Editing a nanobody against an Aestuariispira esterase

The target is the lysophospholipase L1-like esterase from Aestuariispira.

Target sequence: MAVTHICFLGASTTEGQGDETGLGWPGRLMDLTYPATEGGRPAAYNLGVRGQTTRMQAKRWEAECLERLPDYGKCALVASFGLNDVARVDGGPPRVPMRRTLETVRAVMEKAGSLGEVLWLGPAPVDESVMPIVSEAGYEFLFTHEAIGELNQNYIRLAAELDIPYLDLFTPLLGDAGYLAALKANDGLHPTGDGYQIVAERVAVWDAWRCLTG

Starting nanobody, numbered sequentially rather than by an antibody scheme: QVQLVESGGGLVQAGGSLRLSCAVSGRTSSSIAVGWFRQAPGKEREFVATIRMLFGSKLYADSVKGRFTISRDTAKNMVFLQMNSLKIEDTALYYCAVKVESRRAYLDREDVYDYWGQGTQVTVSS

The two are predicted to dock like this:
């Protein structure tokens, strides 16, 4: 049975902040996977909300998905979250301690798995040379590769425990000159469209995505 | 038409272990998930564990987390429930069930499963 409805869960990098086309990696992924000339394209819903921690996403994901995923058809959820959790605001502690991030993500992913097929994308790197960045509200946000890497390693372990396919974006994108250039062309946290295209291309060839969409 | 047959039930002392098997036959290629449910005397049937067949993702009831492990052998069309550290309250008739319809569903609800086995008795003694 082919997938019919997909919800993409996350924050600003799922929403596509910085993409000149407005597509983000979810829209670009759908275009790569389902060219307009071939038909069969599932309904795809970008549910990214800028600035949100996992705890904020935990409050909305289920209701939003239930409105979009019908009682019929094969449904999937593609989640990418937690980058905002590790940010330090105005020199303070992380917005969400690692233990609480993992508790929240476990609960969300277990419940999502009871609702549909779940795919999980890890966090992308940042441009550390421009940190901290200033949010729209005027707060200073510090992202470090040490913190993002710790999150990625904890997510790898948790995904294996839950038997949820996980794509490590952090490790390969650290060495991807095109992705790093796309970060520098914007604010160091959100890439331009070129960076979102690189993410979409990595997801498109991922065996779990191909199994889901095949 | 899908048929399910449970096996591996029996009498076991508290703290012991038991492994249940569920053999799934018939038109099995459309299986979305296989779950275990249990019913103790005088109680409603309750969710125990379920596994999605595509990627193997799992869900457990809170009362069995850390003690029970669900697994699958797709080549043999078998699903297993490894039950460790058994307690007297785990005494129940254990059913396996398969979901074959693609519709959106919470897999811890019994009403979303399409075919059911006859059950296998697990009795935990002190």
């Amino acid at each position: 049975m082919a997938v019919t409805h997909i919800c993409f869960l996350g924050a600003s990098t799922t929403e596509g902040q910085g993409d000149e086309t407005g597509l983000g990696w979810p829209g670009r992924l759908m275009d790569l996977t389902y060219p307009a000339t071939e038909g069969g394209r599932p309904a795809a819903y970008n549910l990214g909300v800028r600035g949100q921690t996992t705890r904020m996403q935990a409050k909305r994901w289920e209701a939003e998905c239930l409105e979009r995923l019908p009682d019929y058809g094969k449904c999937a959820l593609v989640a990418s979250f937690g980058l905002n959790d590790v940010a330090r605001v105005d020199g303070g502690p992380p917005r969400v301690p690692m233990r609480r991030t993992l508790e929240t993500v476990r609960a969300v992913m277990e419940k999502a798995g009871s609702l549909g097929e779940v795919l999980w994308l890890g966090p992308a790197p940042v441009d550390e040379s421009v940190m901290p960045i200033v949010s729209e509200a005027g707060y200073e946000f510090l992202f470090t590769h040490e913190a993002i890497g710790e999150l990625n390693q904890n997510y790898i372990r948790l995904a294996a425990e839950l038997d949820i396919p996980y794509l490590d974006l952090f490790t390969p994108l650290l060495g991807d000159a095109g992705y790093l250039a796309a970060l520098k062309a914007n604010d160091g946290l959100h890439p331009t469209g070129d960076g979102y295209q690189i993410v979409a291309e990595r997801v498109a060839v991922w065996d779990a995505w191909r199994c889901l969409t095949g | 038409q899908v048929q399910l047959v449970e096996s591996g039930g029996g009498l076991v002392q508290a703290g012991g272990s038991l492994r249940l098997s569920c053999a799934v036959s018939g038109r099995t290629s459309s299986s979305i998930a296989v779950g275990w449910f249990r019913q103790a005397p005088g109680k409603e049937r309750e969710f125990v564990a379920t596994i999605r067949m595509l990627f193997g993702s799992k869900l457990y009831a809170d009362s069995v987390k850390g003690r029970f492990t669900i697994s699958r052998d797709t080549a043999k069309n078998m699903v297993f429930l490894q039950m460790n550290s058994l307690k007297i309250e785990d005494t129940a008739l254990y059913y396996c069930a398969v979901k074959v319809e693609s519709r959106r569903a919470y897999l811890d609800r019994e009403d979303v499963y399409d075919y059911w086995g006859q059950g296998t008795q697990v009795t935990v003694s002190s």

Every structure and every effect on binding described here is computed, not measured.

Trial 1 makes the edit A105G in the binder's CDR3, where alanine only grazes target S114 and L115. Does the edit damage predicted binding? It doesn't; predicted binding improves greatly, and this design becomes the running best. Glycine touches the target just as lightly, but its neighbours adjust: binder S102 settles against target G73, while binder R103 and Y106 lose their packing with target D71 and L66, respectively. Glycine can adopt backbone angles that other residues resist, so it may let the loop fit with less strain.

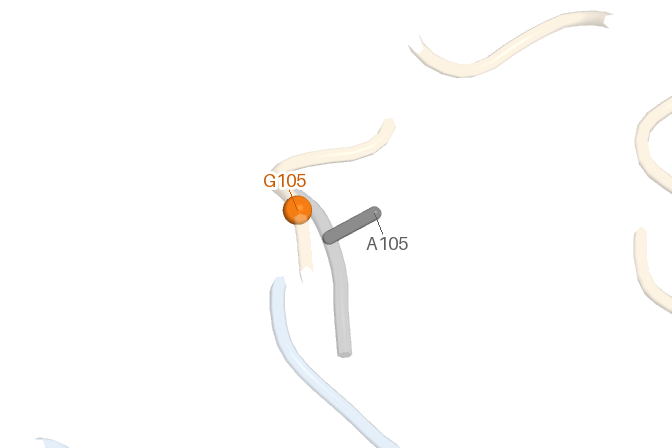
A105G, with the old side chain gray and the new one orange; target residues, blue in close-ups, are too distant to be drawn here. Only one of the repeated predictions is pictured each time, with dashes for its possible hydrogen bonds; only those that persist from model to model count as bonds in the text.

Trial 2 tries R104G. This CDR3 arginine lies against target L66, L69, P70, D71 and L115, hydrogen bonds to the backbone of L66 and L69, and pairs its own backbone with that of D71. What is the expected outcome relative to the running best? Binding is likely much impaired, so arginine stays. Glycine forms backbone hydrogen bonds with target P70, D71 and G73, but these apparently cannot replace a long side chain that both covers surface and donates hydrogen bonds.

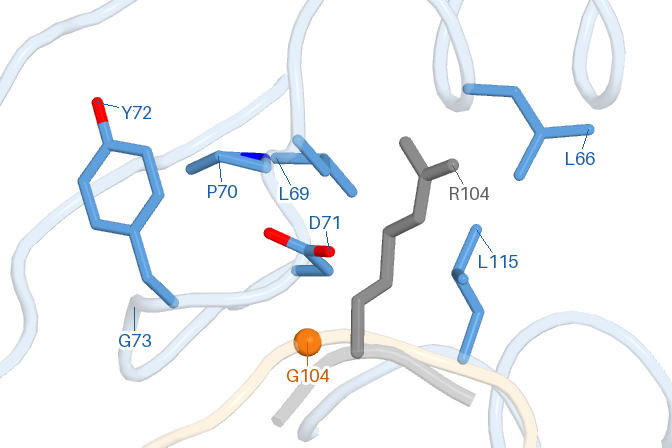
R104G beside target L66, L69, P70, D71, G73 and L115.

Trial 3 makes F55L in CDR2, where the ring rests on a hydrophobic patch of target L119, P165, A208 and C211. Is predicted binding preserved, improved or reduced? It is roughly preserved, and the edit is not carried forward. Leucine keeps target P165 and C211 and trades L119 and A208 for E117, while binder L54 picks up target C211. The patch seems to accept an aliphatic side chain about as well as an aromatic one.

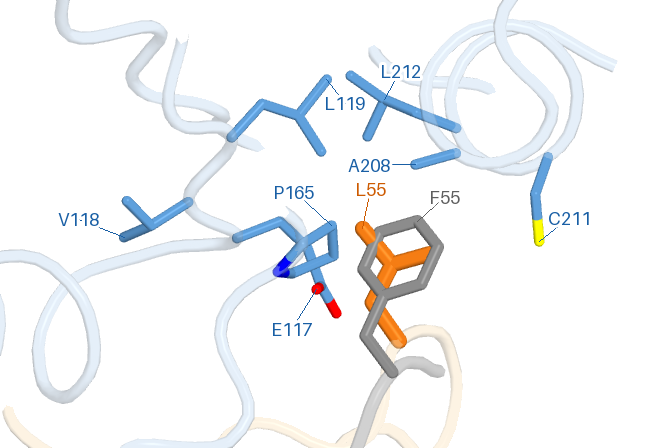
F55L among target E117, L119, P165, A208 and C211.

Trial 4 tests R52K. This CDR2 arginine forms a salt bridge with target E117, hydrogen bonds to the backbone of G113 and G116, and leans on G116 and E117. Is the edit predicted to gain affinity? No, modelled affinity drops sharply, and arginine is retained. Lysine keeps the salt bridge and the hydrogen bonds, with its packing shifted to target G113, so the contacts hardly explain the size of the loss. Arginine's flat, branched tip may engage these partners with better geometry.

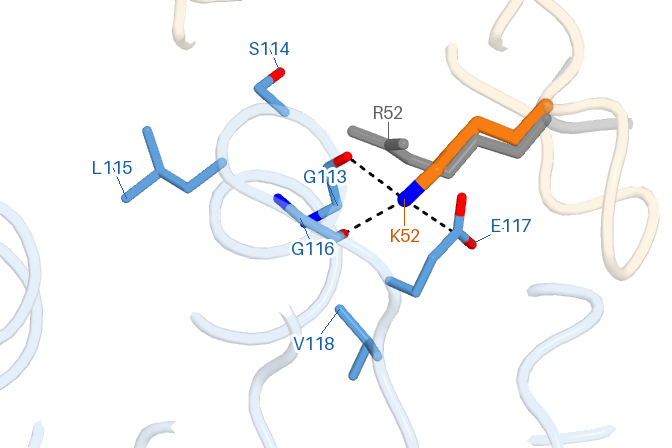
R52K with the target stretch from G113 to V118.

Trial 5 introduces S102L in CDR3, where serine sits against target G73 and shares a backbone hydrogen bond with it. Does this make the nanobody bind better? No, it is predicted to bind worse, and serine stays. Leucine keeps the hydrogen bond and extends its reach to target M1, Y72 and K74. The extra contact does not account for a loss, though a greasy side chain may be poorly suited to this partly polar loop surface.

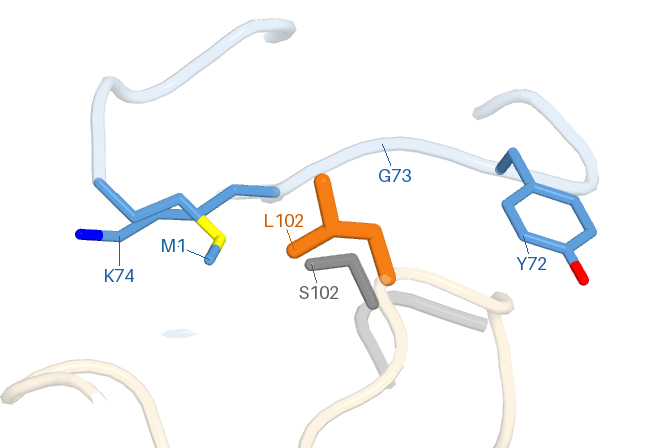
S102L next to target M1, Y72, G73 and K74.

Trial 6 makes S57D in CDR2, at a serine whose backbone hydrogen bonds to that of target D163. Does the edit harm binding in the model? It does; predicted binding suffers badly, and the running best is unchanged. The variant cannot be placed on the target with confidence, so its contacts are unknown. A plausible cause is repulsion between the new carboxylate and acidic target D163.

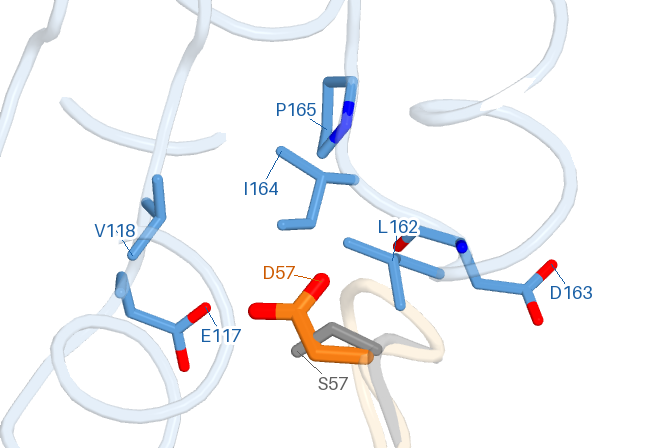
S57D laid onto the earlier design's pose, with target E117, L162, D163, I164 and P165.

Trial 7 tries K58H, replacing a CDR2 lysine that forms a salt bridge with target D163. How is binding expected to compare with the running best? It is likely improved, and K58H joins A105G in the running best. Histidine gives up the salt bridge but hydrogen bonds to target D163 and the backbone of E161, and rests against L162 and D163. A compact ring that combines packing with hydrogen bonding may be worth more here than a flexible charge pair.

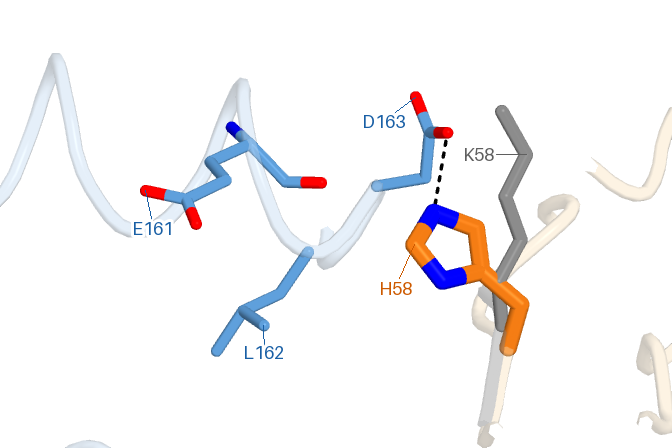
K58H alongside target E161, L162 and D163.

Trial 8 makes G105S, at the CDR3 glycine that just brushes target S114 and L115. Does predicted binding hold, rise or fall? It falls steeply, so glycine remains. Serine adds no real contact, and binder R104 loses its hydrogen bond to the backbone of target L66. Binder R103 and Y106 regain the packing they had with alanine at 105, suggesting that even a small side chain pushes the loop toward its earlier shape.

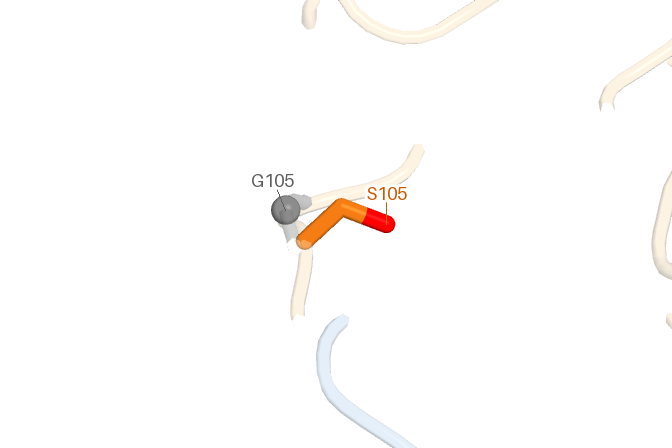
G105S, with no target residue near enough to be drawn.

Trial 9 tests L59F in CDR2, where leucine makes only glancing contact with target E110 and S114. Is this a gain-of-affinity edit in the model? No, predicted affinity is about the same, and leucine is kept. The ring lies against target E110, G113 and S114, and binder H58 gains a backbone hydrogen bond with target L162, but binder L54 loses touch with target L212. These changes may offset one another, or the position may contribute little.

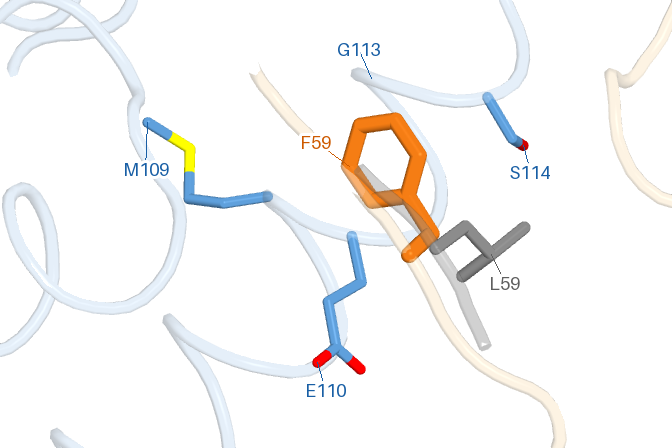
L59F near target M109, E110, G113 and S114.

Trial 10 introduces Y106H. This CDR3 tyrosine hydrogen bonds to target E62 and nestles against K111, S114 and L115, all in target helices. Does histidine make for a better binder? No, predicted binding is far worse, and tyrosine stays. Histidine retains those partners and adds a hydrogen bond to target S114, while binder R103 trades packing with target Y72 for a backbone bond with D71. The contacts leave the loss unexplained; perhaps the smaller, more polar ring fills the site less well.

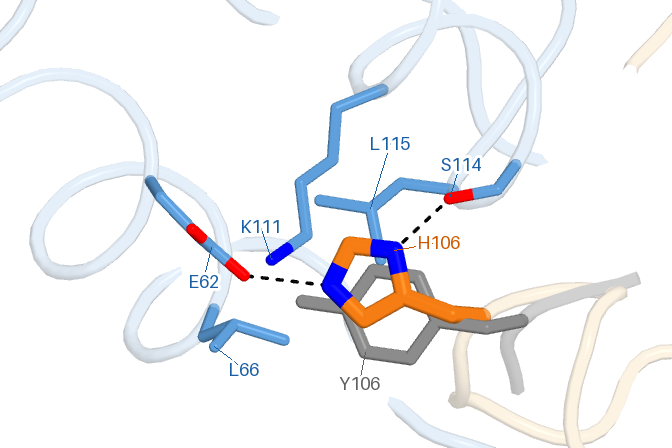
Y106H with target E62, L66, K111, S114 and L115.

Trial 11 makes Y106K, replacing the same tyrosine between target E62 and K111, S114 and L115. Is the edit expected to damage binding? It is; predicted binding suffers severely, and the edit is dropped. No reliable bound arrangement emerges. Lysine could in principle pair with target E62, but it lacks the ring's broad surface and may be repelled by target K111.

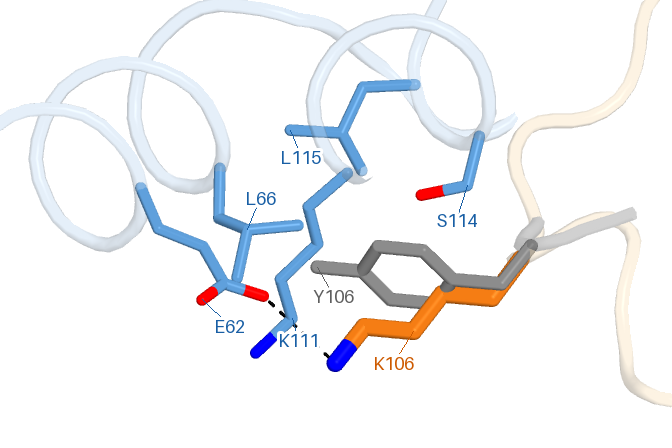
Y106K and the surrounding target residues E62, L66, K111, S114 and L115.

Trial 12 tries G105Q, where the binder's glycine skims target S114 and L115. What outcome is expected against the running best? Binding is likely to be far weaker, and glycine is kept. Glutamine adds only a faint touch on target D71. Meanwhile binder R104 again loses its hydrogen bond to the backbone of target L66, and binder L54 parts from target L212. The side chain seems to disturb the fit while offering little in return.

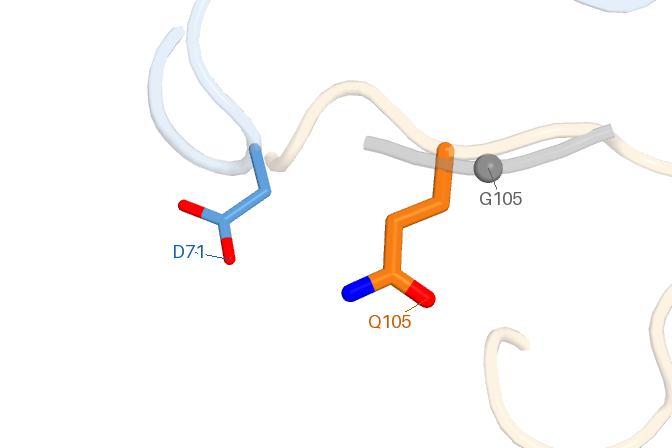
G105Q beside target D71.

Trial 13 makes G105N at that same glycine, with its slight contact to target S114 and L115. Is modelled binding preserved, improved or reduced? It is greatly reduced, and the running best stands. Asparagine just grazes target S114, binder S102 loses its backbone hydrogen bond with target G73, and binder R103 shifts its packing from target Y72 to D71. With alanine, serine, glutamine and asparagine all far behind glycine, the likeliest reading is that the loop needs glycine's backbone freedom or its lack of bulk.

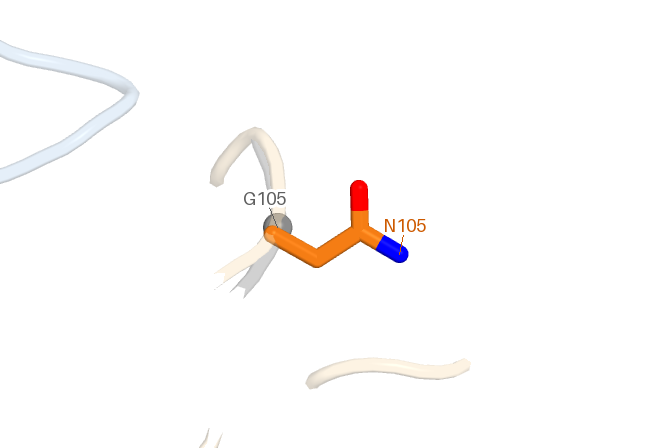
G105N, with no target residue within drawing distance.

Trial 14 tests R52L, at the CDR2 arginine that pairs with target E117 and hydrogen bonds to the backbone of G113 and G116. Does the edit bring a gain in affinity? No, predicted affinity is much lower, so arginine remains. Leucine touches target G113 and E117, but its side chain can form neither a salt bridge nor hydrogen bonds, which probably adds to the cost of losing arginine's shape. Binder R104 also loses its bond to the backbone of target L69.

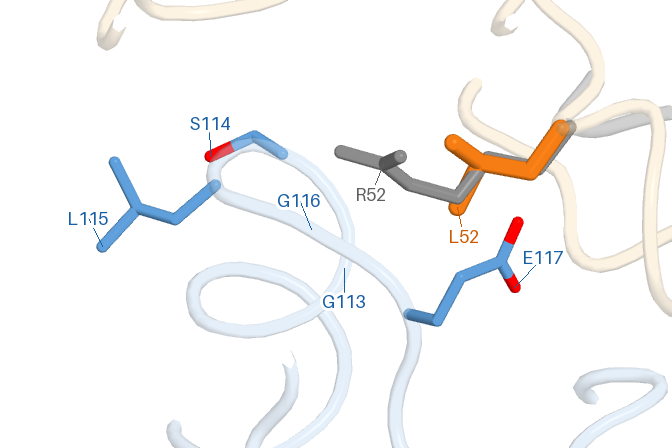
R52L facing target G113 through E117.

Trial 15 introduces R52Y, replacing the same arginine and its links to target G113, G116 and E117. Does the nanobody bind better with tyrosine? No, it is predicted to bind far worse, and the edit is set aside. The model finds no trustworthy placement for this variant. Since a charged, an aliphatic and an aromatic replacement all fare poorly, the site appears to favor arginine's particular combination of charge, reach and hydrogen bonding geometry.

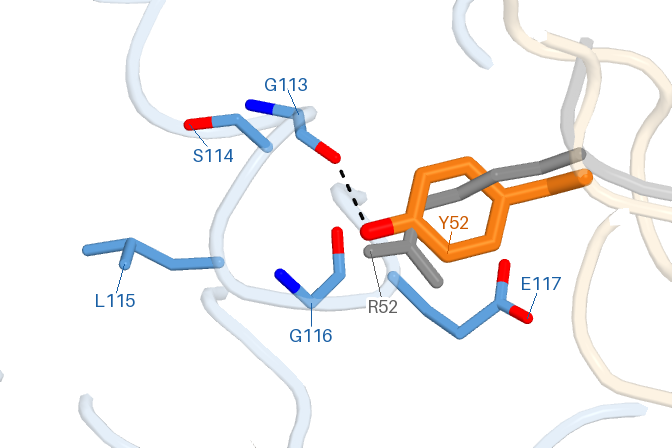
R52Y with target G113, S114, L115, G116 and E117.

Trial 16 makes S57F, at the CDR2 serine that meets target D163 backbone to backbone. Does this edit damage predicted binding? It doesn't; predicted binding improves, and S57F joins A105G/K58H in the running best. Phenylalanine keeps the backbone bond and lays its ring against target E110, G113 and I164. Binder R52 and L107 gain hydrogen bonds with target S114, although R52 loses its packing against target E117. The ring probably fills space that serine leaves empty, without the charge that aspartate brings.

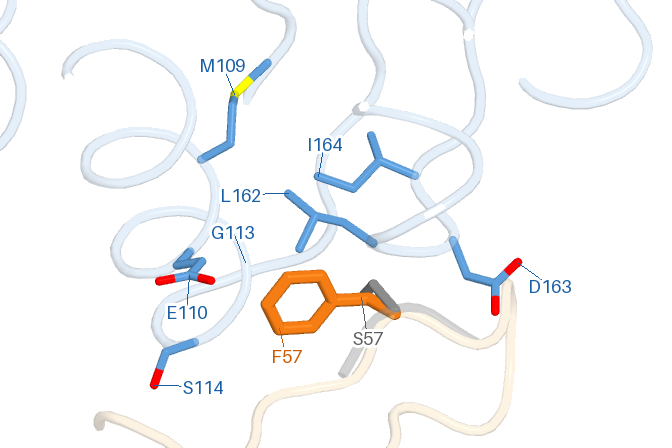
S57F among target E110, G113, S114, D163 and I164.

Trial 17 tries L107R in CDR3, where leucine rests on target S114 and hydrogen bonds to it through its own backbone. How should binding compare with the running best? It is predicted to be heavily impaired, and leucine stays. The modelled complex is too uncertain to supply contacts, so the cause is unclear. Arginine could make the same backbone bonds, which suggests that its length or charge upsets the seating of the loop.

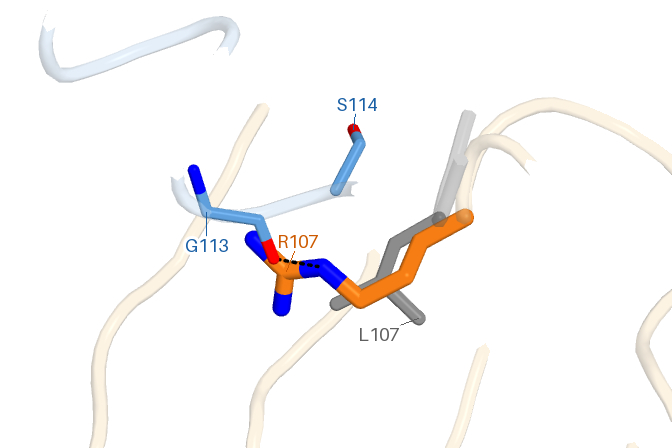
L107R next to target G113 and S114.

Trial 18 makes Y106E, at the CDR3 tyrosine that hydrogen bonds to target E62 and lies against K111, S114 and L115. Is predicted binding maintained, strengthened or weakened? It is much weakened, and tyrosine is retained. Glutamate forms a salt bridge with target K111, but brings a like charge close to E62 and loses the packing with S114 and L115. Together with histidine and lysine, it suggests that this site prefers a large neutral ring that can donate a hydrogen bond.

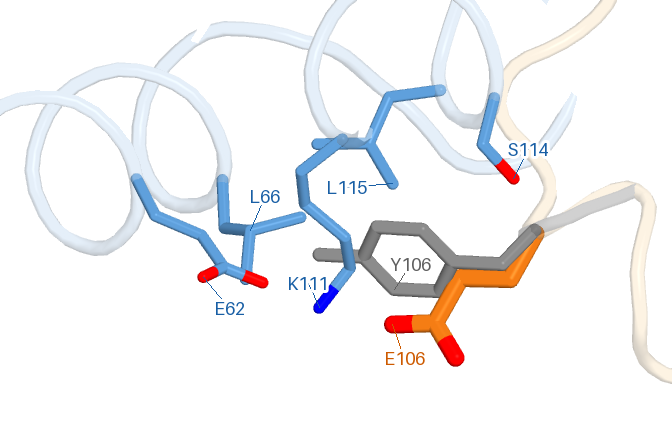
Y106E amid target E62, L66, K111, S114 and L115.

The best design overall is S57F/K58H/A105G. It is predicted to bind far better than the starting nanobody, and its interface is modelled with confidence.

Final sequence: QVQLVESGGGLVQAGGSLRLSCAVSGRTSSSIAVGWFRQAPGKEREFVATIRMLFGFHLYADSVKGRFTISRDTAKNMVFLQMNSLKIEDTALYYCAVKVESRRGYLDREDVYDYWGQGTQVTVSS

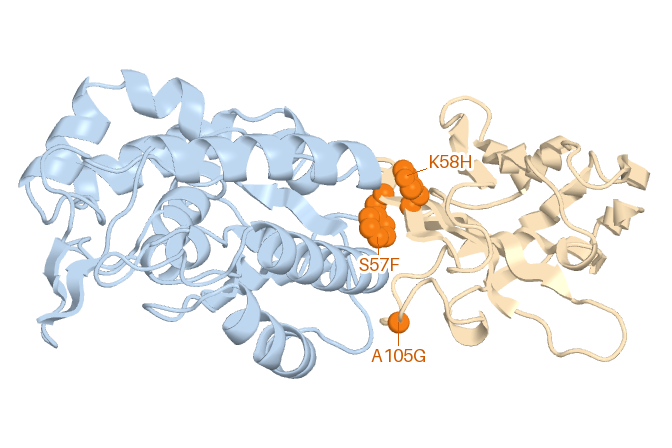
The whole final complex, with the target pale blue, the binder pale orange and the S57F/K58H/A105G positions as orange spheres.

Against this target, the predictions favor an interface carried by the binder's CDR2 and CDR3. In CDR2 they favor arginine at 52, to pair with target E117 and the nearby backbone; phenylalanine at 57, to cover target E110, G113 and I164; and histidine at 58, to pack and hydrogen bond along target E161 to D163. Binder positions 55 and 59 are more forgiving, each doing about as well with leucine as with phenylalanine.

In CDR3 they favor arginine at 104, lying along target L66 and L69 to D71; glycine at 105, apparently for the shape of the loop; and tyrosine at 106, reaching target E62 while resting on K111, S114 and L115. Serine at binder position 102 and leucine at 107 support backbone hydrogen bonds with target G73 and S114, respectively.

The predictions argue against replacing binder R52, R104, G105 or Y106, and against aspartate at 57, leucine at 102 or arginine at 107. They also caution against judging an edit by added contacts alone, since the largest predicted gain comes from removing a methyl group that scarcely meets the target.